# Nanobody variants against a Peronospora belbahrii RxLR effector

The target is an RxLR effector protein from Peronospora belbahrii.

Target sequence: MDKMKKATEKLKEFGLEKIKIVDTLFKNQLFEKYESYMRSAFGSKSDMVIIKMLEDNLGDTIVAKQIAAGDELMAEWRTKQFKLWLIEGKQPDDVKSKSKTNAADELLKQVWRTYEIFHGKRKVT

Starting nanobody, numbered sequentially along the chain: QVQLQESGGGLVQAGGSLRLSCAASGSIRDDDVVGWYRQAPGKQREFVAISAYGLSRYAGSVKGRFTISRDNAKNTVYLQMNSLEPEDTAVYYCNVDIGNTDYWGQGTQVTVSA

All structures and binding effects here come from computer prediction, and none has been measured.

Variant 1. D31T + Y53R is predicted to be severely damaging relative to the starting design, which stays the running best. In CDR1, D31 makes a backbone hydrogen bond to target K83, while Y53 in CDR2 rests against target M48 and K83. The variant cannot be placed reliably, perhaps because arginine brings positive charge beside a lysine.

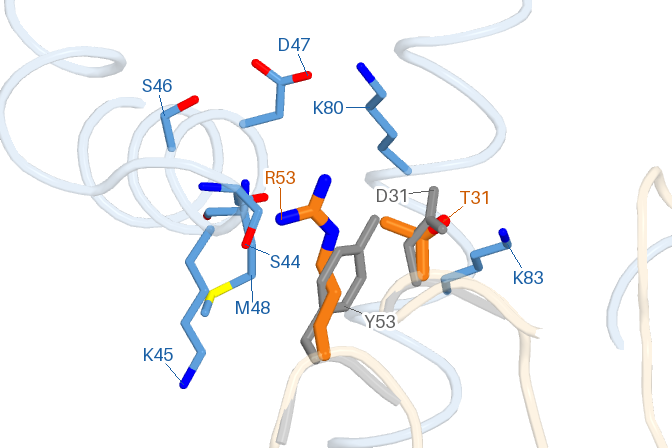
D31T + Y53R overlaid on the earlier pose near target M48 and K83, with old side chains gray, new ones orange and target residues blue. Throughout, dashed lines are the polar contacts of just the one model drawn; the discussion ignores those that don't recur across predictions.

Variant 2. With V33S + I50K, predicted binding is sharply reduced. V33 (CDR1) lies against target K83 and L86, and I50 (CDR2) covers target L86, I87 and V124. No dependable pose emerges, and a hydroxyl and a charge probably suit this greasy patch poorly.

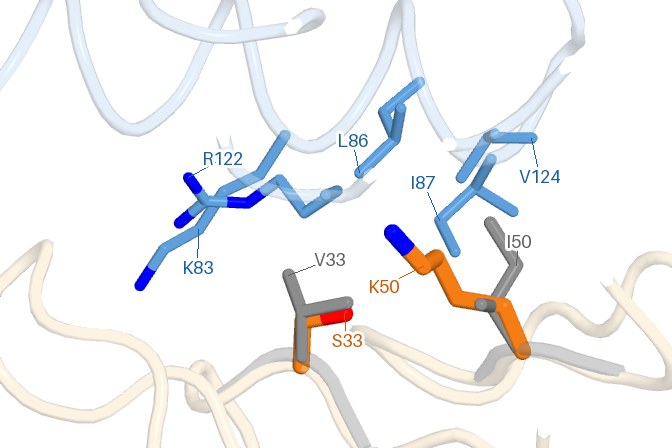
V33S + I50K overlaid on the earlier pose near target L86, I87 and V124.

Variant 3. V33F + N100G is predicted to be advantageous and becomes the running best. F33 keeps the valine's contacts and also reaches target F118 and R122, while G100 in CDR3 gives up faint contacts with target T79 and K121. Binder D102 gains a salt bridge to target R122, binder R57 reaches target V124, and binder A52 loosens from target I87. Fuller packing may explain the gain, though neither swap is tested alone.

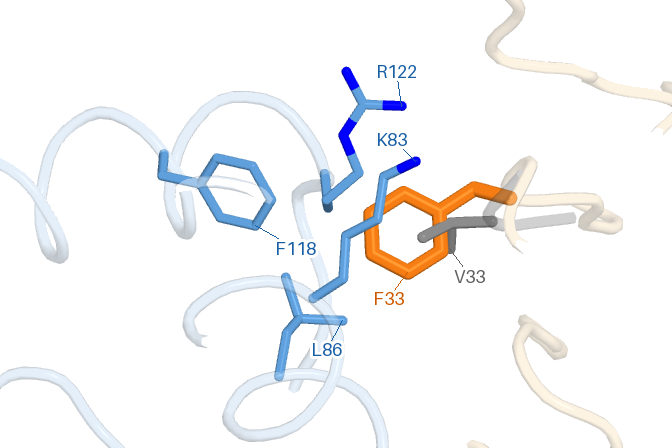
V33F beside target K83, L86, F118 and R122.

Variant 4. Predicted binding is greatly reduced by D32N + Y53H. D32 in CDR1 only grazes target K83, whereas Y53 meets target M48, K83 and L84. The new pose is uncertain, but the smaller, more polar histidine may cover that surface less well.

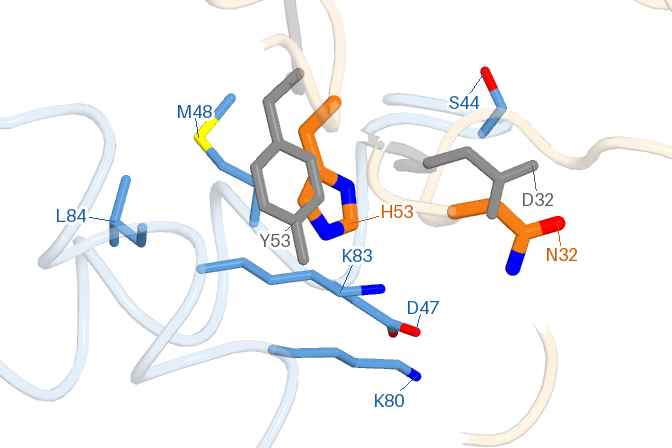
D32N + Y53H near target M48, K83 and L84.

Variant 5. D32N + D97E improves predicted binding, and both swaps are carried forward. N32 stays as marginal to target K83 as the aspartate was. In CDR3, the longer E97 still touches target R122 but moves its salt bridge from there to target K83, a plausible source of the gain. Since D32N is shared with variant 4, histidine looks the likelier cause of that loss.

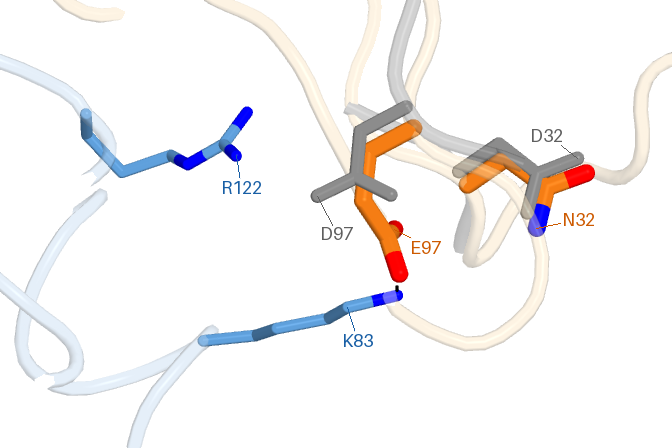
D32N + D97E beside target K83 and R122.

Variant 6. A52G + R57K, both in CDR2, is predicted to be highly damaging. A52 only brushes target I87, but R57 hydrogen-bonds to the backbone of target L86 and T125 and lies along target I87, G89 and V124. No reliable pose results. Lysine keeps the charge but lacks arginine's broad hydrogen-bonding group, and glycine may loosen the loop.

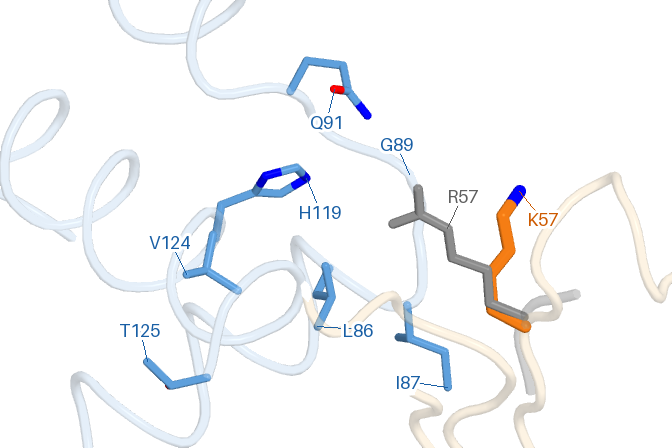
R57K near target L86, I87, G89, V124 and T125.

Variant 7. For N32D + S56T, predicted binding is reduced. Position 32 still skims target K83, and position 56 in CDR2 still skims target I87. Binder A52 settles against target I87 while binder I50 loses target V124, but the swapped residues' own contacts do not explain the drop.

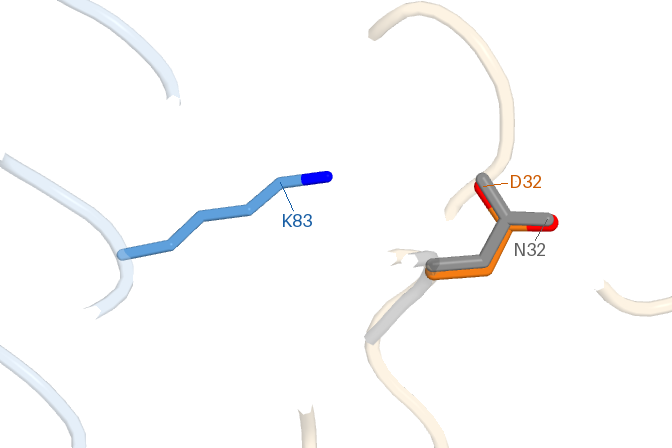
N32D beside target K83.

Variant 8. F33N + Y53T is predicted to be very damaging. It removes the ring against target K83, L86, F118 and R122 and the ring against target M48 and K83. The complex cannot be modelled with confidence, and small polar groups presumably leave both surfaces underfilled.

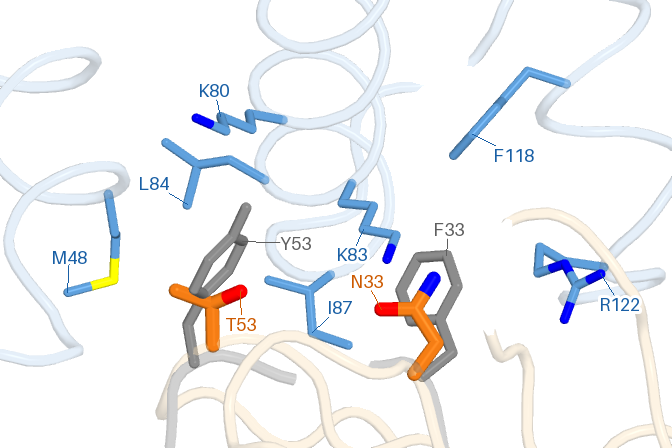
F33N + Y53T overlaid on the earlier pose near target M48, K83, F118 and R122.

Variant 9. Predicted binding is much reduced with I50T + Y53M. M53 keeps target M48 and K83 and adds L84. T50, however, retains only a glancing contact with target I87, where isoleucine also met L86, R122 and V124. Binder F47 and R57 lose target V124 too, which points toward position 50 without isolating it.

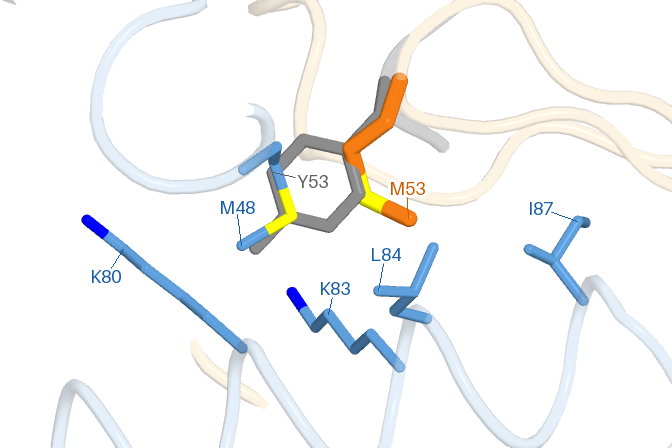
Y53M beside target M48, K83 and L84.

Variant 10. D31Y + F33E is predicted to be strongly damaging, and no trustworthy pose is found. The hydrogen bond from D31 to target K83 involves backbone, so a new side chain need not break it. The likelier problem is an acid replacing F33 beside target L86 and F118, despite the positive charges nearby.

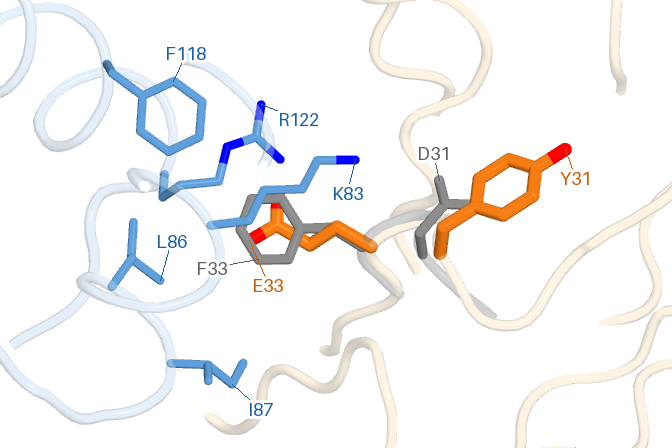
D31Y + F33E overlaid on the earlier pose near target K83, L86 and F118.

Variant 11. S51D + N95G reduces predicted binding. D51 in CDR2 is as peripheral to target I87 as the serine was, and G95 in CDR3 loses a faint contact with target R122. Binder D30 gains contact with target S44. These small shifts leave the result unexplained.

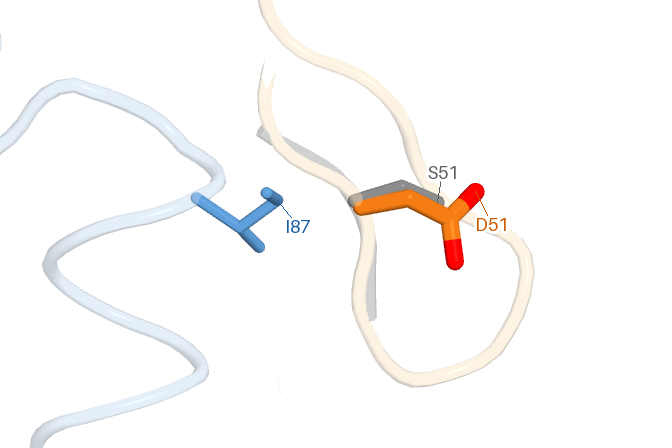
S51D beside target I87.

Variant 12. A steep reduction in predicted binding follows L55D + E97D. L55 in CDR2 leans on target I87, and E97 pairs with target K83. The pose is unresolved, but one swap puts charge against a hydrophobic residue and the other shortens the salt-bridging side chain, so both may contribute.

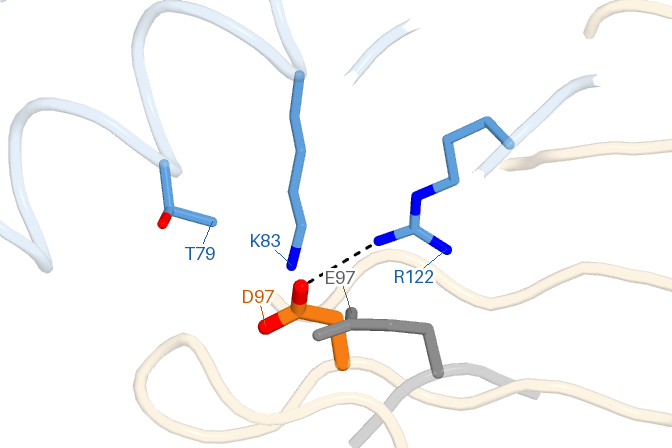
E97D near target T79, K83 and R122.

Variant 13. Y53R + R57K is predicted to be severely damaging, with no credible placement. It gives up the ring on target M48 and K83 and the arginine bonded to the backbone of target L86 and T125. Each swap has already appeared in a large predicted loss, though never alone.

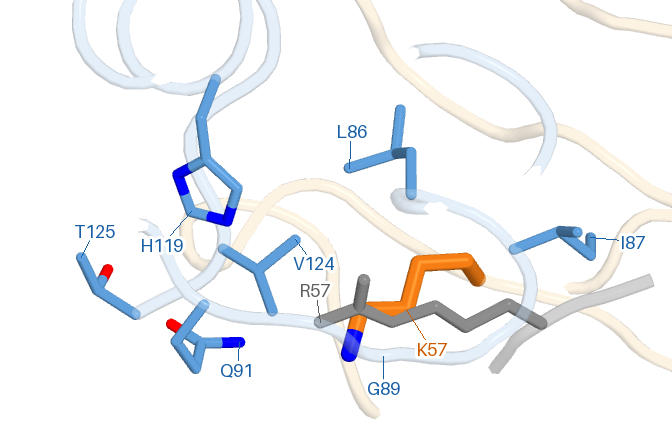
R57K near target L86, G89, V124 and T125.

Variant 14. With S56L + E97V, predicted binding is heavily reduced. S56 has little contact with target I87, while E97 bridges to target K83 and touches target R122. The new arrangement is uncertain, but valine cannot form a salt bridge, a probable cost between two basic residues.

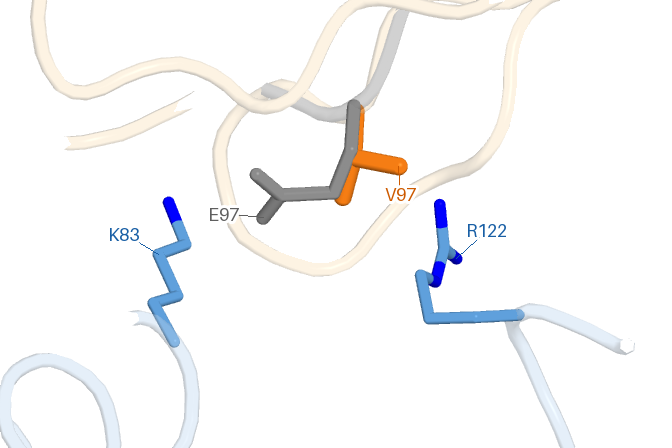
E97V overlaid on the earlier pose near target K83 and R122.

Variant 15. F33E + A52P is predicted to be very damaging and yields no firm pose. Glutamate again replaces the ring against target K83, L86, F118 and R122, echoing variant 10. A52 hardly meets target I87, but proline could distort CDR2.

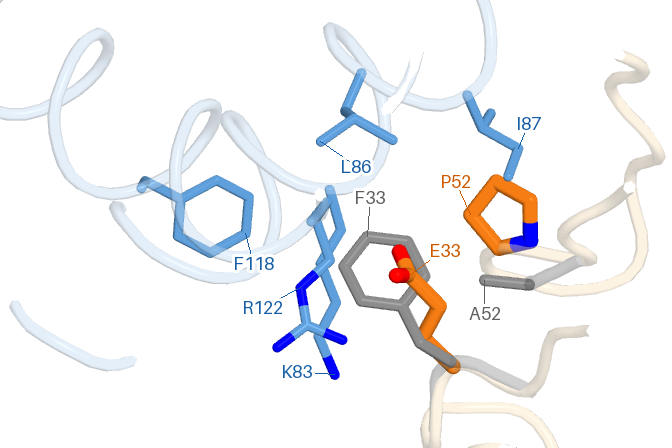
F33E + A52P overlaid on the earlier pose near target L86, I87 and F118.

Variant 16. Predicted binding is improved by F33L + Y53W, which becomes the running best. L33 touches target K83 and I87, giving up L86, F118 and R122. W53 extends beyond target M48 and K83 to K80 and L84. Binder D30 gains target S44 and binder E97 lies closer against target K83, while binder R57 loses target V124 and its bond to L86. The broader tryptophan ring may outweigh these losses.

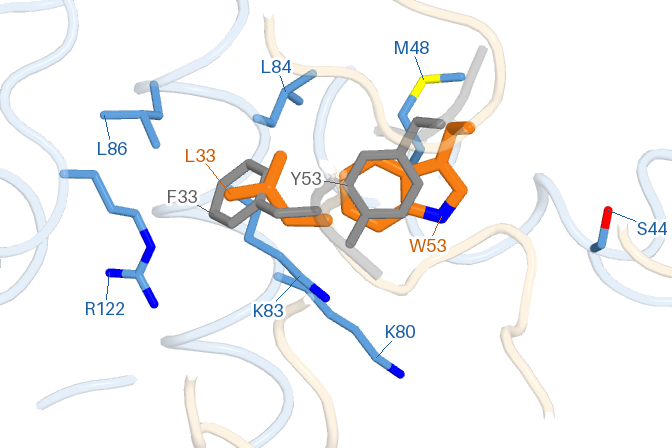
F33L + Y53W beside target M48, K80, K83 and L84.

Variant 17. D31E + W53Y is predicted to be damaging. E31 preserves the backbone hydrogen bond to target K83, but Y53 keeps only target M48, losing K80, K83 and L84. Binder L55 also leaves target M48. This supports a role for tryptophan's size, although D31E could contribute.

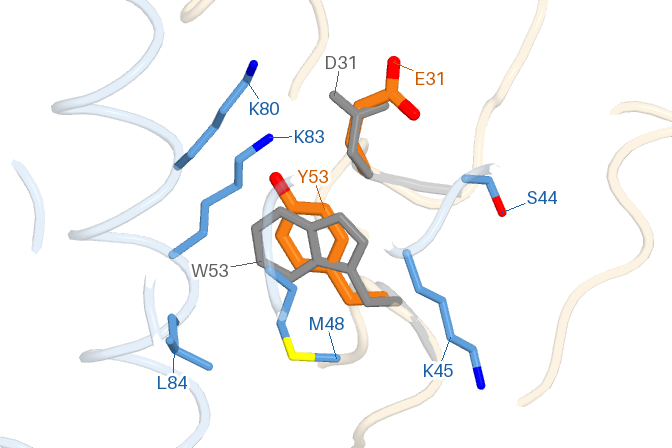
D31E + W53Y near target M48, K80, K83 and L84.

Variant 18. Under A52S + L55F, predicted binding is greatly reduced. S52 stays peripheral, near target K83 and I87, and F55 only grazes target M48 and I87, whereas leucine sat firmly against M48. Binder L33 loses target I87 and binder W53 loses target L84, suggesting that the swaps disturb neighboring packing.

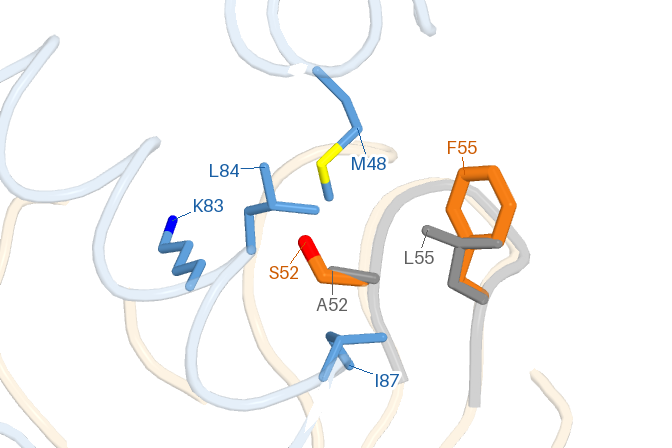
A52S + L55F near target M48, K83, L84 and I87.

The best design overall is variant 16, which carries D32N + V33L + Y53W + D97E + N100G. Its interface is confidently modelled, and its predicted binding is greatly improved over the start.

Final sequence: QVQLQESGGGLVQAGGSLRLSCAASGSIRDDNLVGWYRQAPGKQREFVAISAWGLSRYAGSVKGRFTISRDNAKNTVYLQMNSLEPEDTAVYYCNVEIGGTDYWGQGTQVTVSA

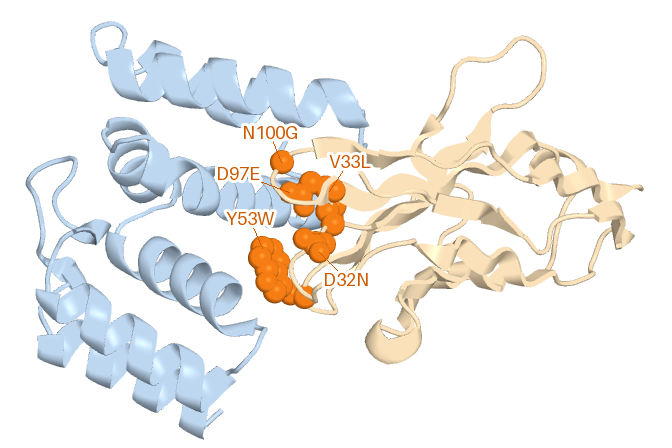
The final complex, with the target pale blue, the binder pale orange and side chains that differ from the start as orange spheres.

The predictions favor hydrophobic cover for the target's helical surface. That means tryptophan at binder position 53 against target M48, K80, K83 and L84, leucine or phenylalanine at 33 beside target K83, isoleucine at 50 over target L86, I87 and V124, and leucine at 55 against target M48.

Around this core, they favor acids facing the target's basic residues: binder E97 with target K83, binder D102 with target R122, and binder D30 with target K45. Binder R57 and framework Y37 hydrogen-bond to the target backbone at T125 and R122 respectively, binder D31 makes a backbone bond to target K83, and framework F47 covers target V124.

The predictions argue against small polar or charged side chains at binder positions 33, 50, 53 and 55, lysine at 57, and a shorter or nonpolar residue at 97. Extra bulk is not favored everywhere, as the variant with F55 suggests. Because all swaps come in pairs, these preferences for single positions remain inferences.